Q: What are the two sequences?

A: The target, homoserine dehydrogenase from Pseudomonadota, possibly a single domain of it: MEQQNIAIIGLGRVGAVFLERLLQLDKHGINIVCVAELKETSGRLLAQDNEVKIVDLAEMITISNEIEIIFDFTGDDKTRKTLRDKLALVNNHYTIVAPENIAKIIWAVMGNQIPFPDFHNEKGY

The starting design, a 79-residue minibinder: SRLEEFIRGLSREEKEEMKRELRREMRKKEEMFQKKADYLERRAREGEDLEEVFEEAIELAREMDEESKPFDRLMDLAQ

In silico complex, binder last:
Amino acid sequence: MEQQNIAIIGLGRVGAVFLERLLQLDKHGINIVCVAELKETSGRLLAQDNEVKIVDLAEMITISNEIEIIFDFTGDDKTRKTLRDKLALVNNHYTIVAPENIAKIIWAVMGNQIPFPDFHNEKGY
Amino acid sequence: SRLEEFIRGLSREEKEEMKRELRREMRKKEEMFQKKADYLERRAREGEDLEEVFEEAIELAREMDEESKPFDRLMDLAQ
Repeated sequence: MEQQNIAIIGLGRVGAVFLERLLQLDKHGINIVCVAELKETSGRLLAQDNEVKIVDLAEMITISNEIEIIFDFTGDDKTRKTLRDKLALVNNHYTIVAPENIAKIIWAVMGNQIPFPDFHNEKGY
Repeated sequence: SRLEEFIRGLSREEKEEMKRELRREMRKKEEMFQKKADYLERRAREGEDLEEVFEEAIELAREMDEESKPFDRLMDLAQ
């Protein structure tokens, strides 16, 4: 019922699937404020095609007071630490940086019977 | 601060031991968080109280975020 304002960082293989399902599902209460992806991935193109706001990290932090949860699909602990440090620098103690295992719960809540992508179980990456 | 002063006074070997202990403790917390996340995911798949599961997932993410902050700070100080 209540709207949840989210952002997504990383639109590679996992992030693109998460974005695609959010756009396909008529889930009341999830609003995508912005996404960040540096490369011309299929996920970045999907965001463009659906008029989802694409930002860099600096801009995301600037508007972070509007964002409750940032889902980080980069798979990089350093990125997550950087996000937290930048949020702290602007006195934002409100926005949560959530990793993939939280996204998997949200995926299940959305009623998806298709398994959440799991590239980290592959040997060697 | 008093904590920062204490850490600066440690030898290189003591700092490395402190970092190993911090990593061990953080891995234990991460394992606990993962088990709780698996449980919430299972509840969602079974259709149990989806609004409650959503709220618990957010709270879990907040707990994980709050536990990471002091760990990161102590790791930075021990460099």

Q: Where do they meet?

A: The binder's second and third helices lie against a hydrophobic target helix carrying I102, I105 and V109. The third continues past the target's strand at I96 toward K81 and R84 on another helix. All structures and mutation effects here are inferred from a prediction model, not measured.

Q: What happens when the starting binder takes A44→L, L50→R and E51→D?

A: The variant is predicted to bind far worse, with no reliable placement on the target. Binder A44 and L50 both rest against target V109, while E51 only grazes target M1. Added bulk and charge beside that valine could be responsible, but the mutations aren't separated.

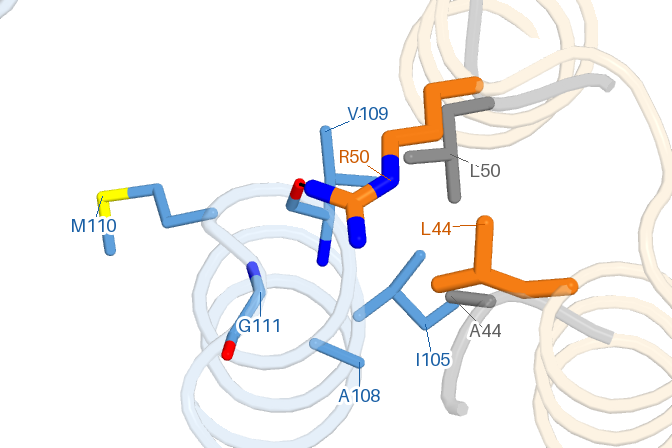
A44→L and L50→R near target A108 and V109, with old side chains gray, new ones orange and target residues blue. Here and below, any dashes link polar atoms that lie close in one sampled model; the text counts only contacts that most of the models share.

Q: And D65→H, in the third helix?

A: It is predicted to be beneficial, and this variant becomes the parent sequence, the design that further mutations build on. The aspartate forms a salt bridge with target R84. Histidine gives that up but still touches R84, reaches target I96 and V97, and hydrogen-bonds to the V97 backbone. Binder R62 also gains a hydrogen bond to the target's Y94 backbone. Engaging the strand seems worth more than the charge pair.

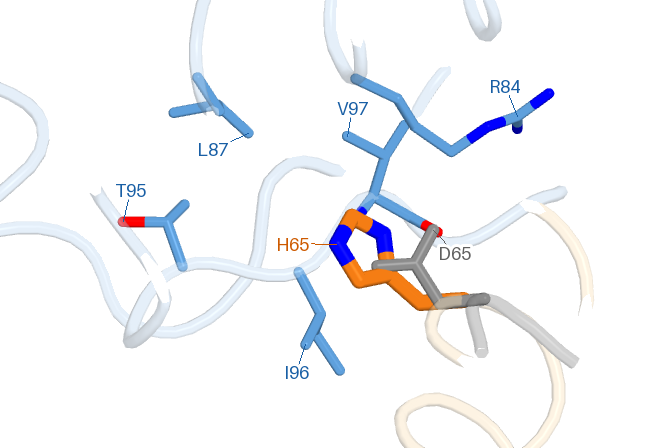
D65→H beside target R84, I96 and V97.

Q: What about R45→A, F54→W and H65→N?

A: Computed binding goes down. Binder R45 loses its hydrogen bond to the target's N112 backbone, and W54 touches target I30 in place of M1. N65 keeps the bond to target V97 but no longer contacts R84, and binder R62 lets go of target Y94. Any of these could contribute.

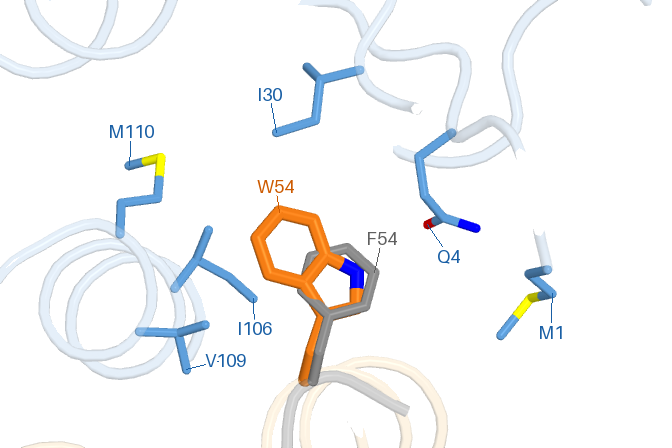
F54→W among target M1, Q4, I30, I106 and V109.

Q: How do L40→F, E41→K and M64→F fare?

A: They rank far lower, and the complex becomes uncertain. In the parent sequence, L40 lies against target I105 and M64 against target P99 and I102. Rigid rings may fit poorly there, and the new lysine would sit near target K104, a like charge.

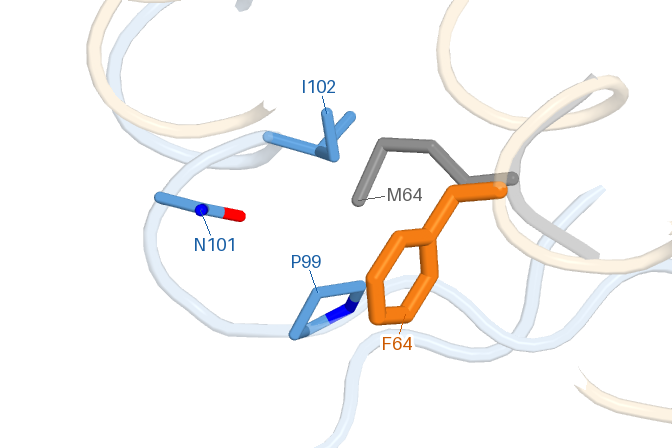
M64→F next to target P99, N101 and I102.

Q: What does E41→V do alone?

A: It is predicted to be neutral and isn't kept. The glutamate only brushes target K104, I105 and A108. Valine sits more firmly against K104 and I105, and binder A37 also reaches I105. However, binder R45 now lies near the like-charged K104, which may offset the gain.

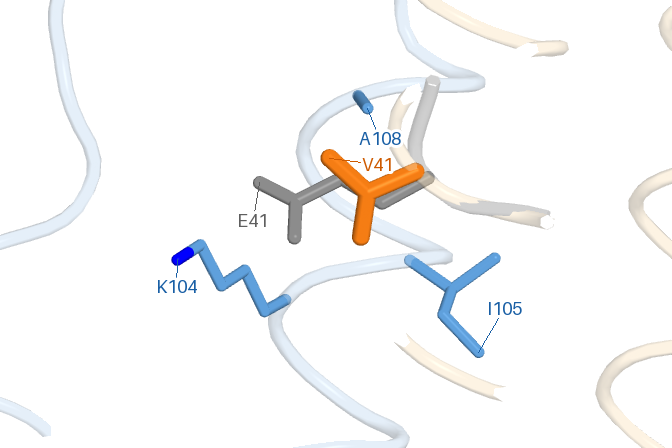
E41→V beside target K104, I105 and A108.

Q: Suppose the mutations are A37→F, A44→K and D76→K?

A: Predicted binding is much weaker, and no dependable pose emerges. The binder's two alanines lie close against the target helix, A37 at N101 and A44 at A108 and V109, where large replacements may not fit. D76→K also turns a salt bridge with target K81 into a potential repulsion.

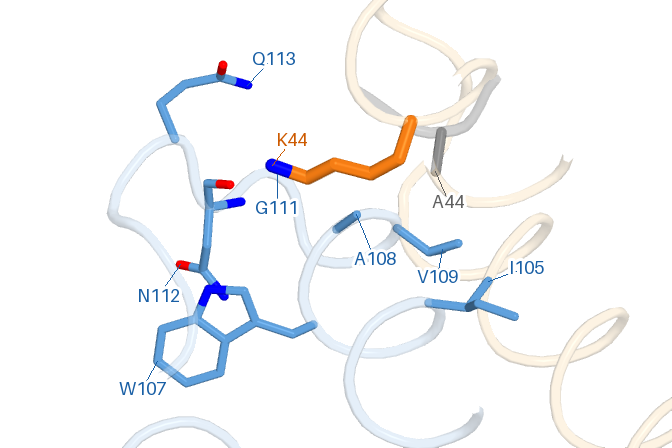
A44→K near target A108 and V109, with the variant laid onto the parent sequence's pose.

Q: What is the effect of A57→D?

A: It is predicted to be strongly deleterious, leaving the binder without a settled position. Binder A57 sits against target I105. An aspartate there would probably be stripped of water among hydrophobic side chains, with no partner for its charge.

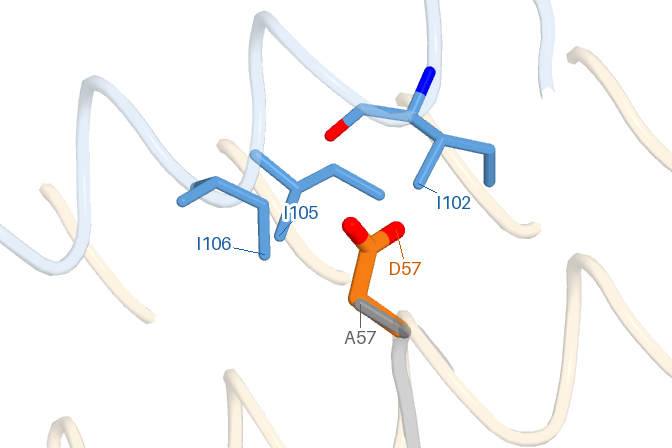
A57→D near target I102, I105 and I106, with the variant laid onto the parent sequence's pose.

Q: And A44→I with A61→Y and R62→Q?

A: Computed binding falls sharply, and the arrangement is unresolved. Binder A44 faces target A108 and V109, and A61 faces target I102, so both enlargements could hold the helices apart. Replacing R62 also puts its contacts with target Y94 and I96 at risk.

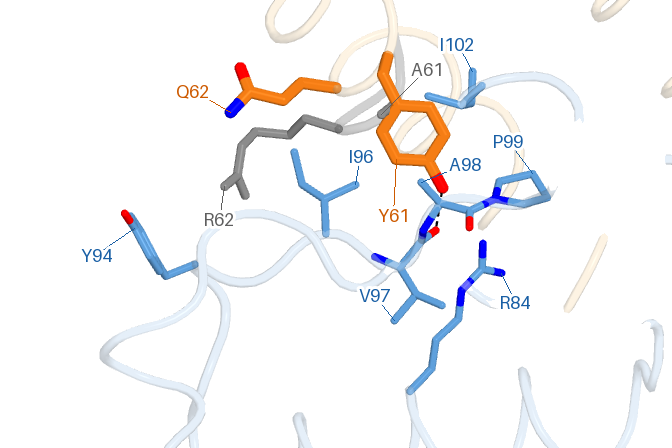
A61→Y and R62→Q near target Y94, I96 and I102.

Q: What comes of E51→F, A61→W and H65→I?

A: This variant ranks far lower, with no trustworthy pose. Binder E51 touches target M1, at the chain's end. Tryptophan asks for far more room than alanine beside target I102, and isoleucine's side chain cannot make histidine's hydrogen bond to target V97. Either could plausibly hurt.

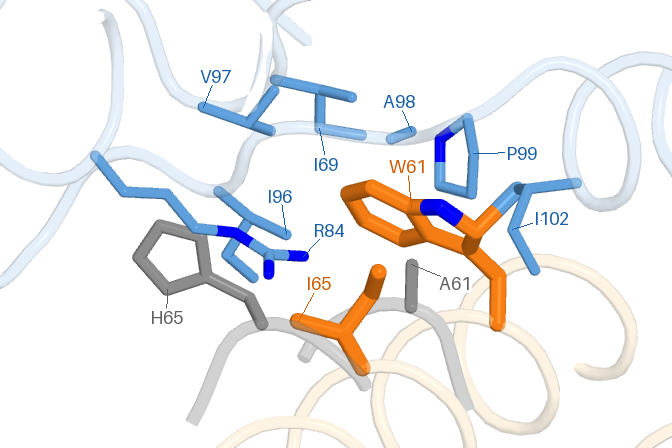
A61→W and H65→I near target R84, I96, V97 and I102.

Q: How about L50→F, E51→D and I58→L?

A: The prediction is far worse binding. Binder F50 keeps target V109 and adds M1, H28 and M110. D51 hydrogen-bonds to the target's M1 backbone, L58 touches target Q4 as well as I69, and binder E41 gains a salt bridge with target K104. These added contacts don't explain the drop.

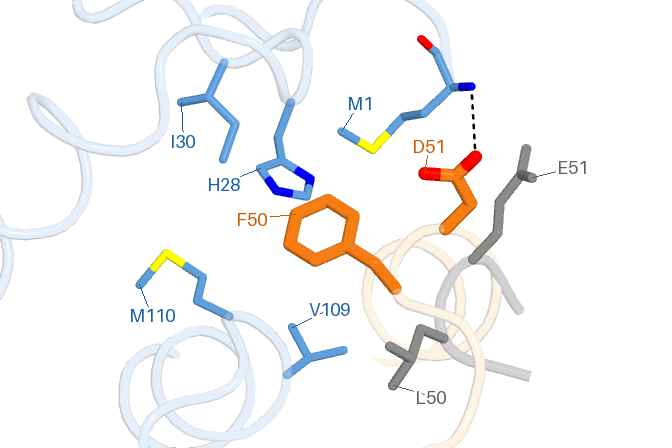
L50→F and E51→D near target M1, H28, V109 and M110.

Q: Does R45→I change anything?

A: Computed binding stays about level, and the mutation isn't retained. The arginine's hydrogen bond to the target's N112 backbone gives way to faint contact with A108 and N112, and binder F54 loses touch with target M1. Both interactions appear dispensable.

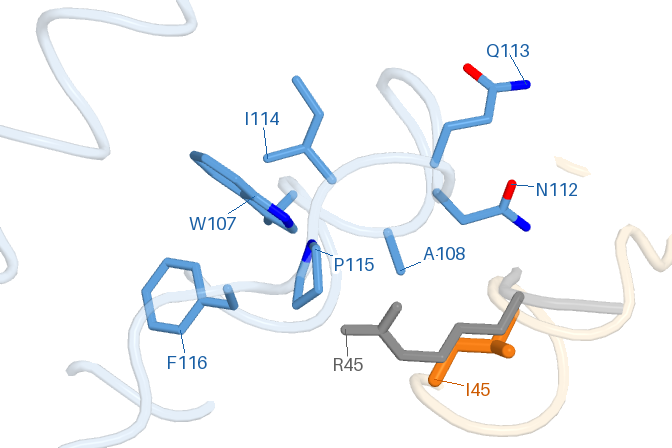
R45→I beside target A108 and N112.

Q: What about L40→K, L60→A and D72→L?

A: Together they are predicted to be highly deleterious, and the binder finds no convincing placement. L40→K puts a charge by target I105, L60→A shortens a side chain covering target I102, and D72→L removes a salt bridge with target R84. Their individual costs are unknown.

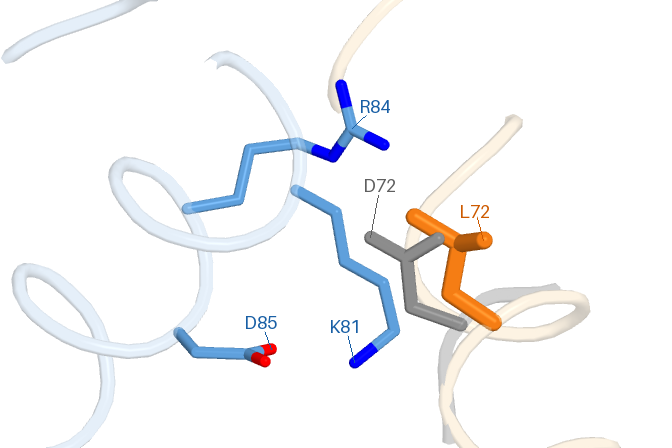
D72→L near target K81, R84 and D85, with the variant laid onto the parent sequence's pose.

Q: And A44→K by itself?

A: It is predicted to bind far more weakly, again without a reliable pose. This mutation could thus account for the earlier result with A37→F and D76→K, though they may do harm too. Since the variants carrying leucine or isoleucine here also fare badly, limited room against target A108 and V109 is a reasonable inference.

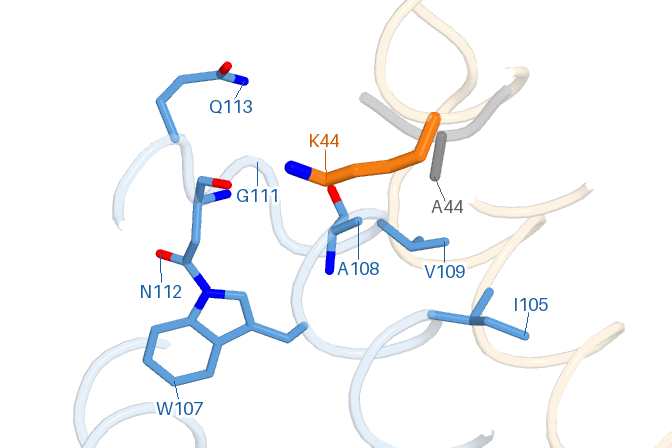
A44→K near target A108 and V109, with the variant laid onto the parent sequence's pose.

Q: How does the combination of E41→V, F54→H and M64→Q do?

A: It is predicted to bind more tightly and becomes the parent sequence. Binder V41 meets target K104 and I105, and A37 gains I105. H54 trades phenylalanine's contacts with target M1, I106 and V109 for a hydrogen bond to Q4. Q64 likewise trades target P99 and I102 for a hydrogen bond to N101. Both target amides offer polar partners beside the hydrophobic patch. Because E41→V alone is neutral in the predictions, the polar mutations are likelier contributors, but neither is isolated.

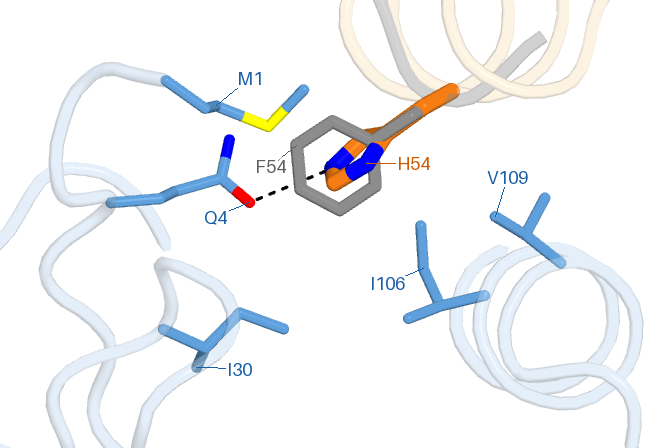
F54→H near target Q4, I106 and V109.

Q: From there, what do A37→W, A57→M and A61→Y do?

A: Computed binding drops steeply, and the pose is no longer well defined. These binder alanines face target N101, I102 and I105. Enlarging all three probably prevents the helices from approaching closely.

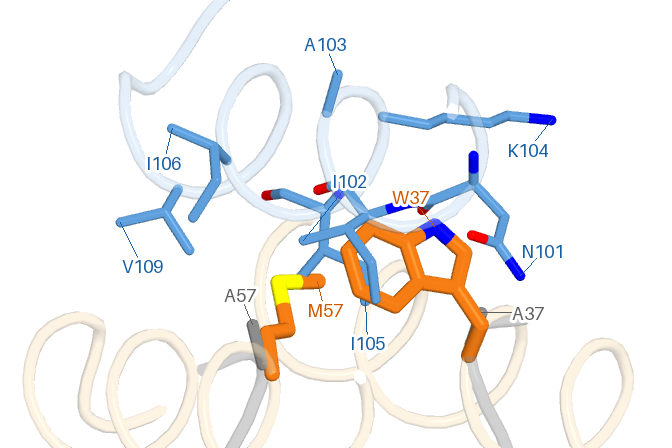
A37→W and A57→M near target N101, I102 and I105, with the variant laid onto the parent sequence's pose.

Q: What of E13→G, S68→E and L77→A?

A: The set is predicted to be neutral and isn't carried forward. Binder positions 13 and 77 have no consistent target contact before or after. Binder S68 touches target R84, and glutamate adds salt bridges to both R80 and R84, while binder Q64 picks up target P99. Exposed charge pairs compete with water, which may limit their value.

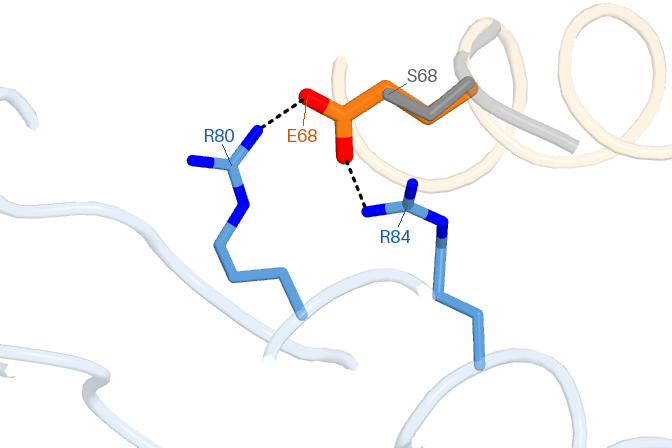
S68→E beside target R80 and R84.

Q: And E30→M, in the second helix?

A: It ranks about the same, so the parent sequence stands. The glutamate has no lasting target contact, whereas methionine reaches Y125, the target's last residue. A contact with a possibly mobile chain end may be worth little.

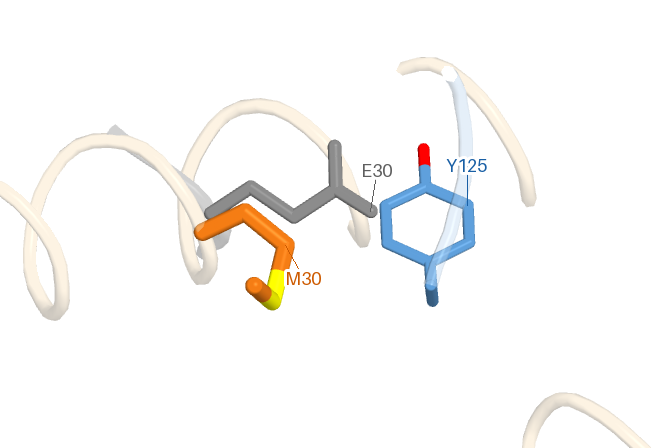
E30→M near target Y125.

Q: What if E30→M comes with K35→A and S68→E?

A: Predicted binding is essentially unchanged, and none is kept. This time binder M30 doesn't hold on to the target, and position 35 stays out of contact. Binder E68 pairs with target R84 and Q64 touches target P99, while R62 loses a hydrogen bond that the parent sequence makes to the target's H93 backbone. Again an added salt bridge brings no net gain.

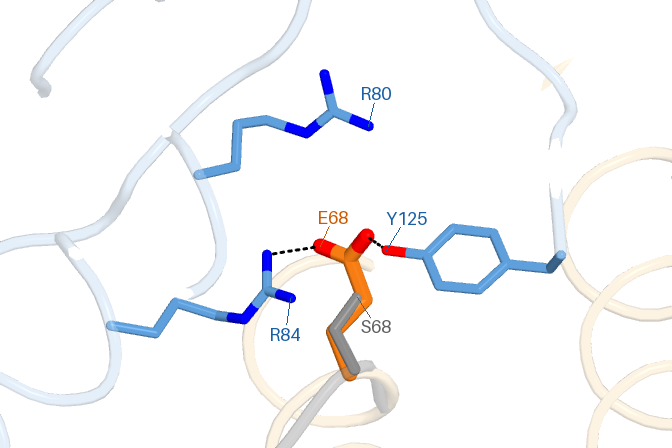
S68→E with target R80, R84 and Y125.

Q: What does A61→M do?

A: It is predicted to bind far worse. Where alanine touches only target I102, methionine also reaches I69, F71, A98 and I106. Binder D38 gains a salt bridge with target K104, and Q64 touches target P99. But binder A37, L50 and H54 lose their contacts with target N101, V109 and Q4, respectively. The longer side chain seems to shift the binder, consistent with the poor results for variants with tyrosine or tryptophan here.

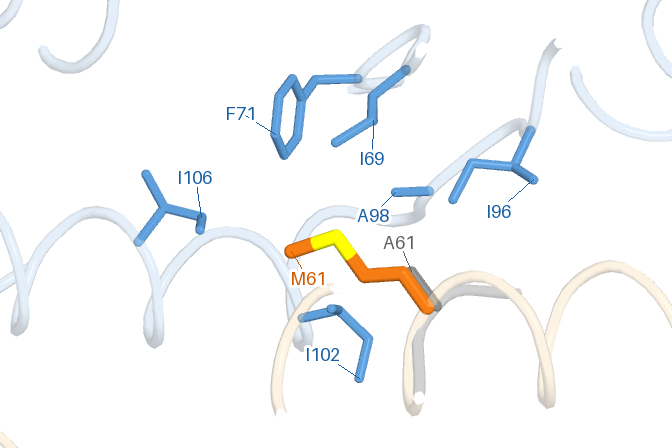
A61→M among target I69, F71, A98, I102 and I106.

Q: Which design ranks highest overall?

A: The one carrying E41→V, F54→H, M64→Q and D65→H. It ranks far above the start, with a confidently predicted interface: SRLEEFIRGLSREEKEEMKRELRREMRKKEEMFQKKADYLVRRAREGEDLEEVHEEAIELAREQHEESKPFDRLMDLAQ

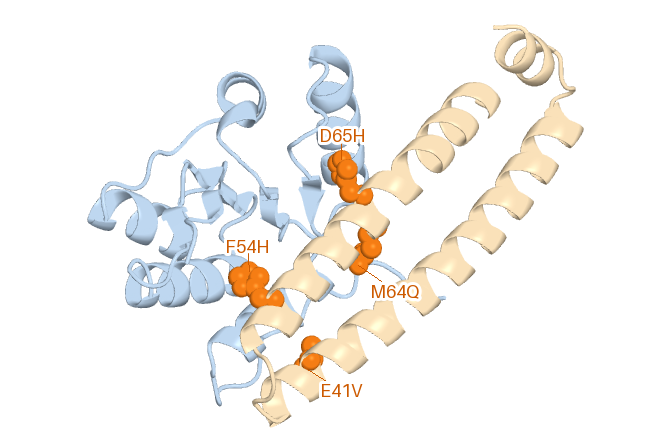
The final complex, with the target pale blue, the binder pale orange and side chains that differ from the start as orange spheres.

Q: So what does this target want from a binder?

A: The predictions favor a close, nonpolar fit along the target's I102, I105 and V109. That means alanine at binder positions 44, 57 and 61, each supported by a single mutation, and probably at 37. Around them, binder L40, L50, V53 and L60 supply hydrophobic cover, though none is tested alone.

Beside that patch, the predictions favor hydrogen-bonding side chains. The clearest is binder H65, bonding to the target's V97 backbone. Binder H54 and Q64, favored as a set with V41, pair with target Q4 and N101. The top design also keeps R62 along the target's H93 and Y94 backbone, and D72 and D76 opposite target R84 and K81.

The things to avoid are bulk at 44 or 61 and charge at 57. Extra contacts at binder positions 30 and 68 bring no computed gain, and a side chain that touches more of the target can still rank far lower.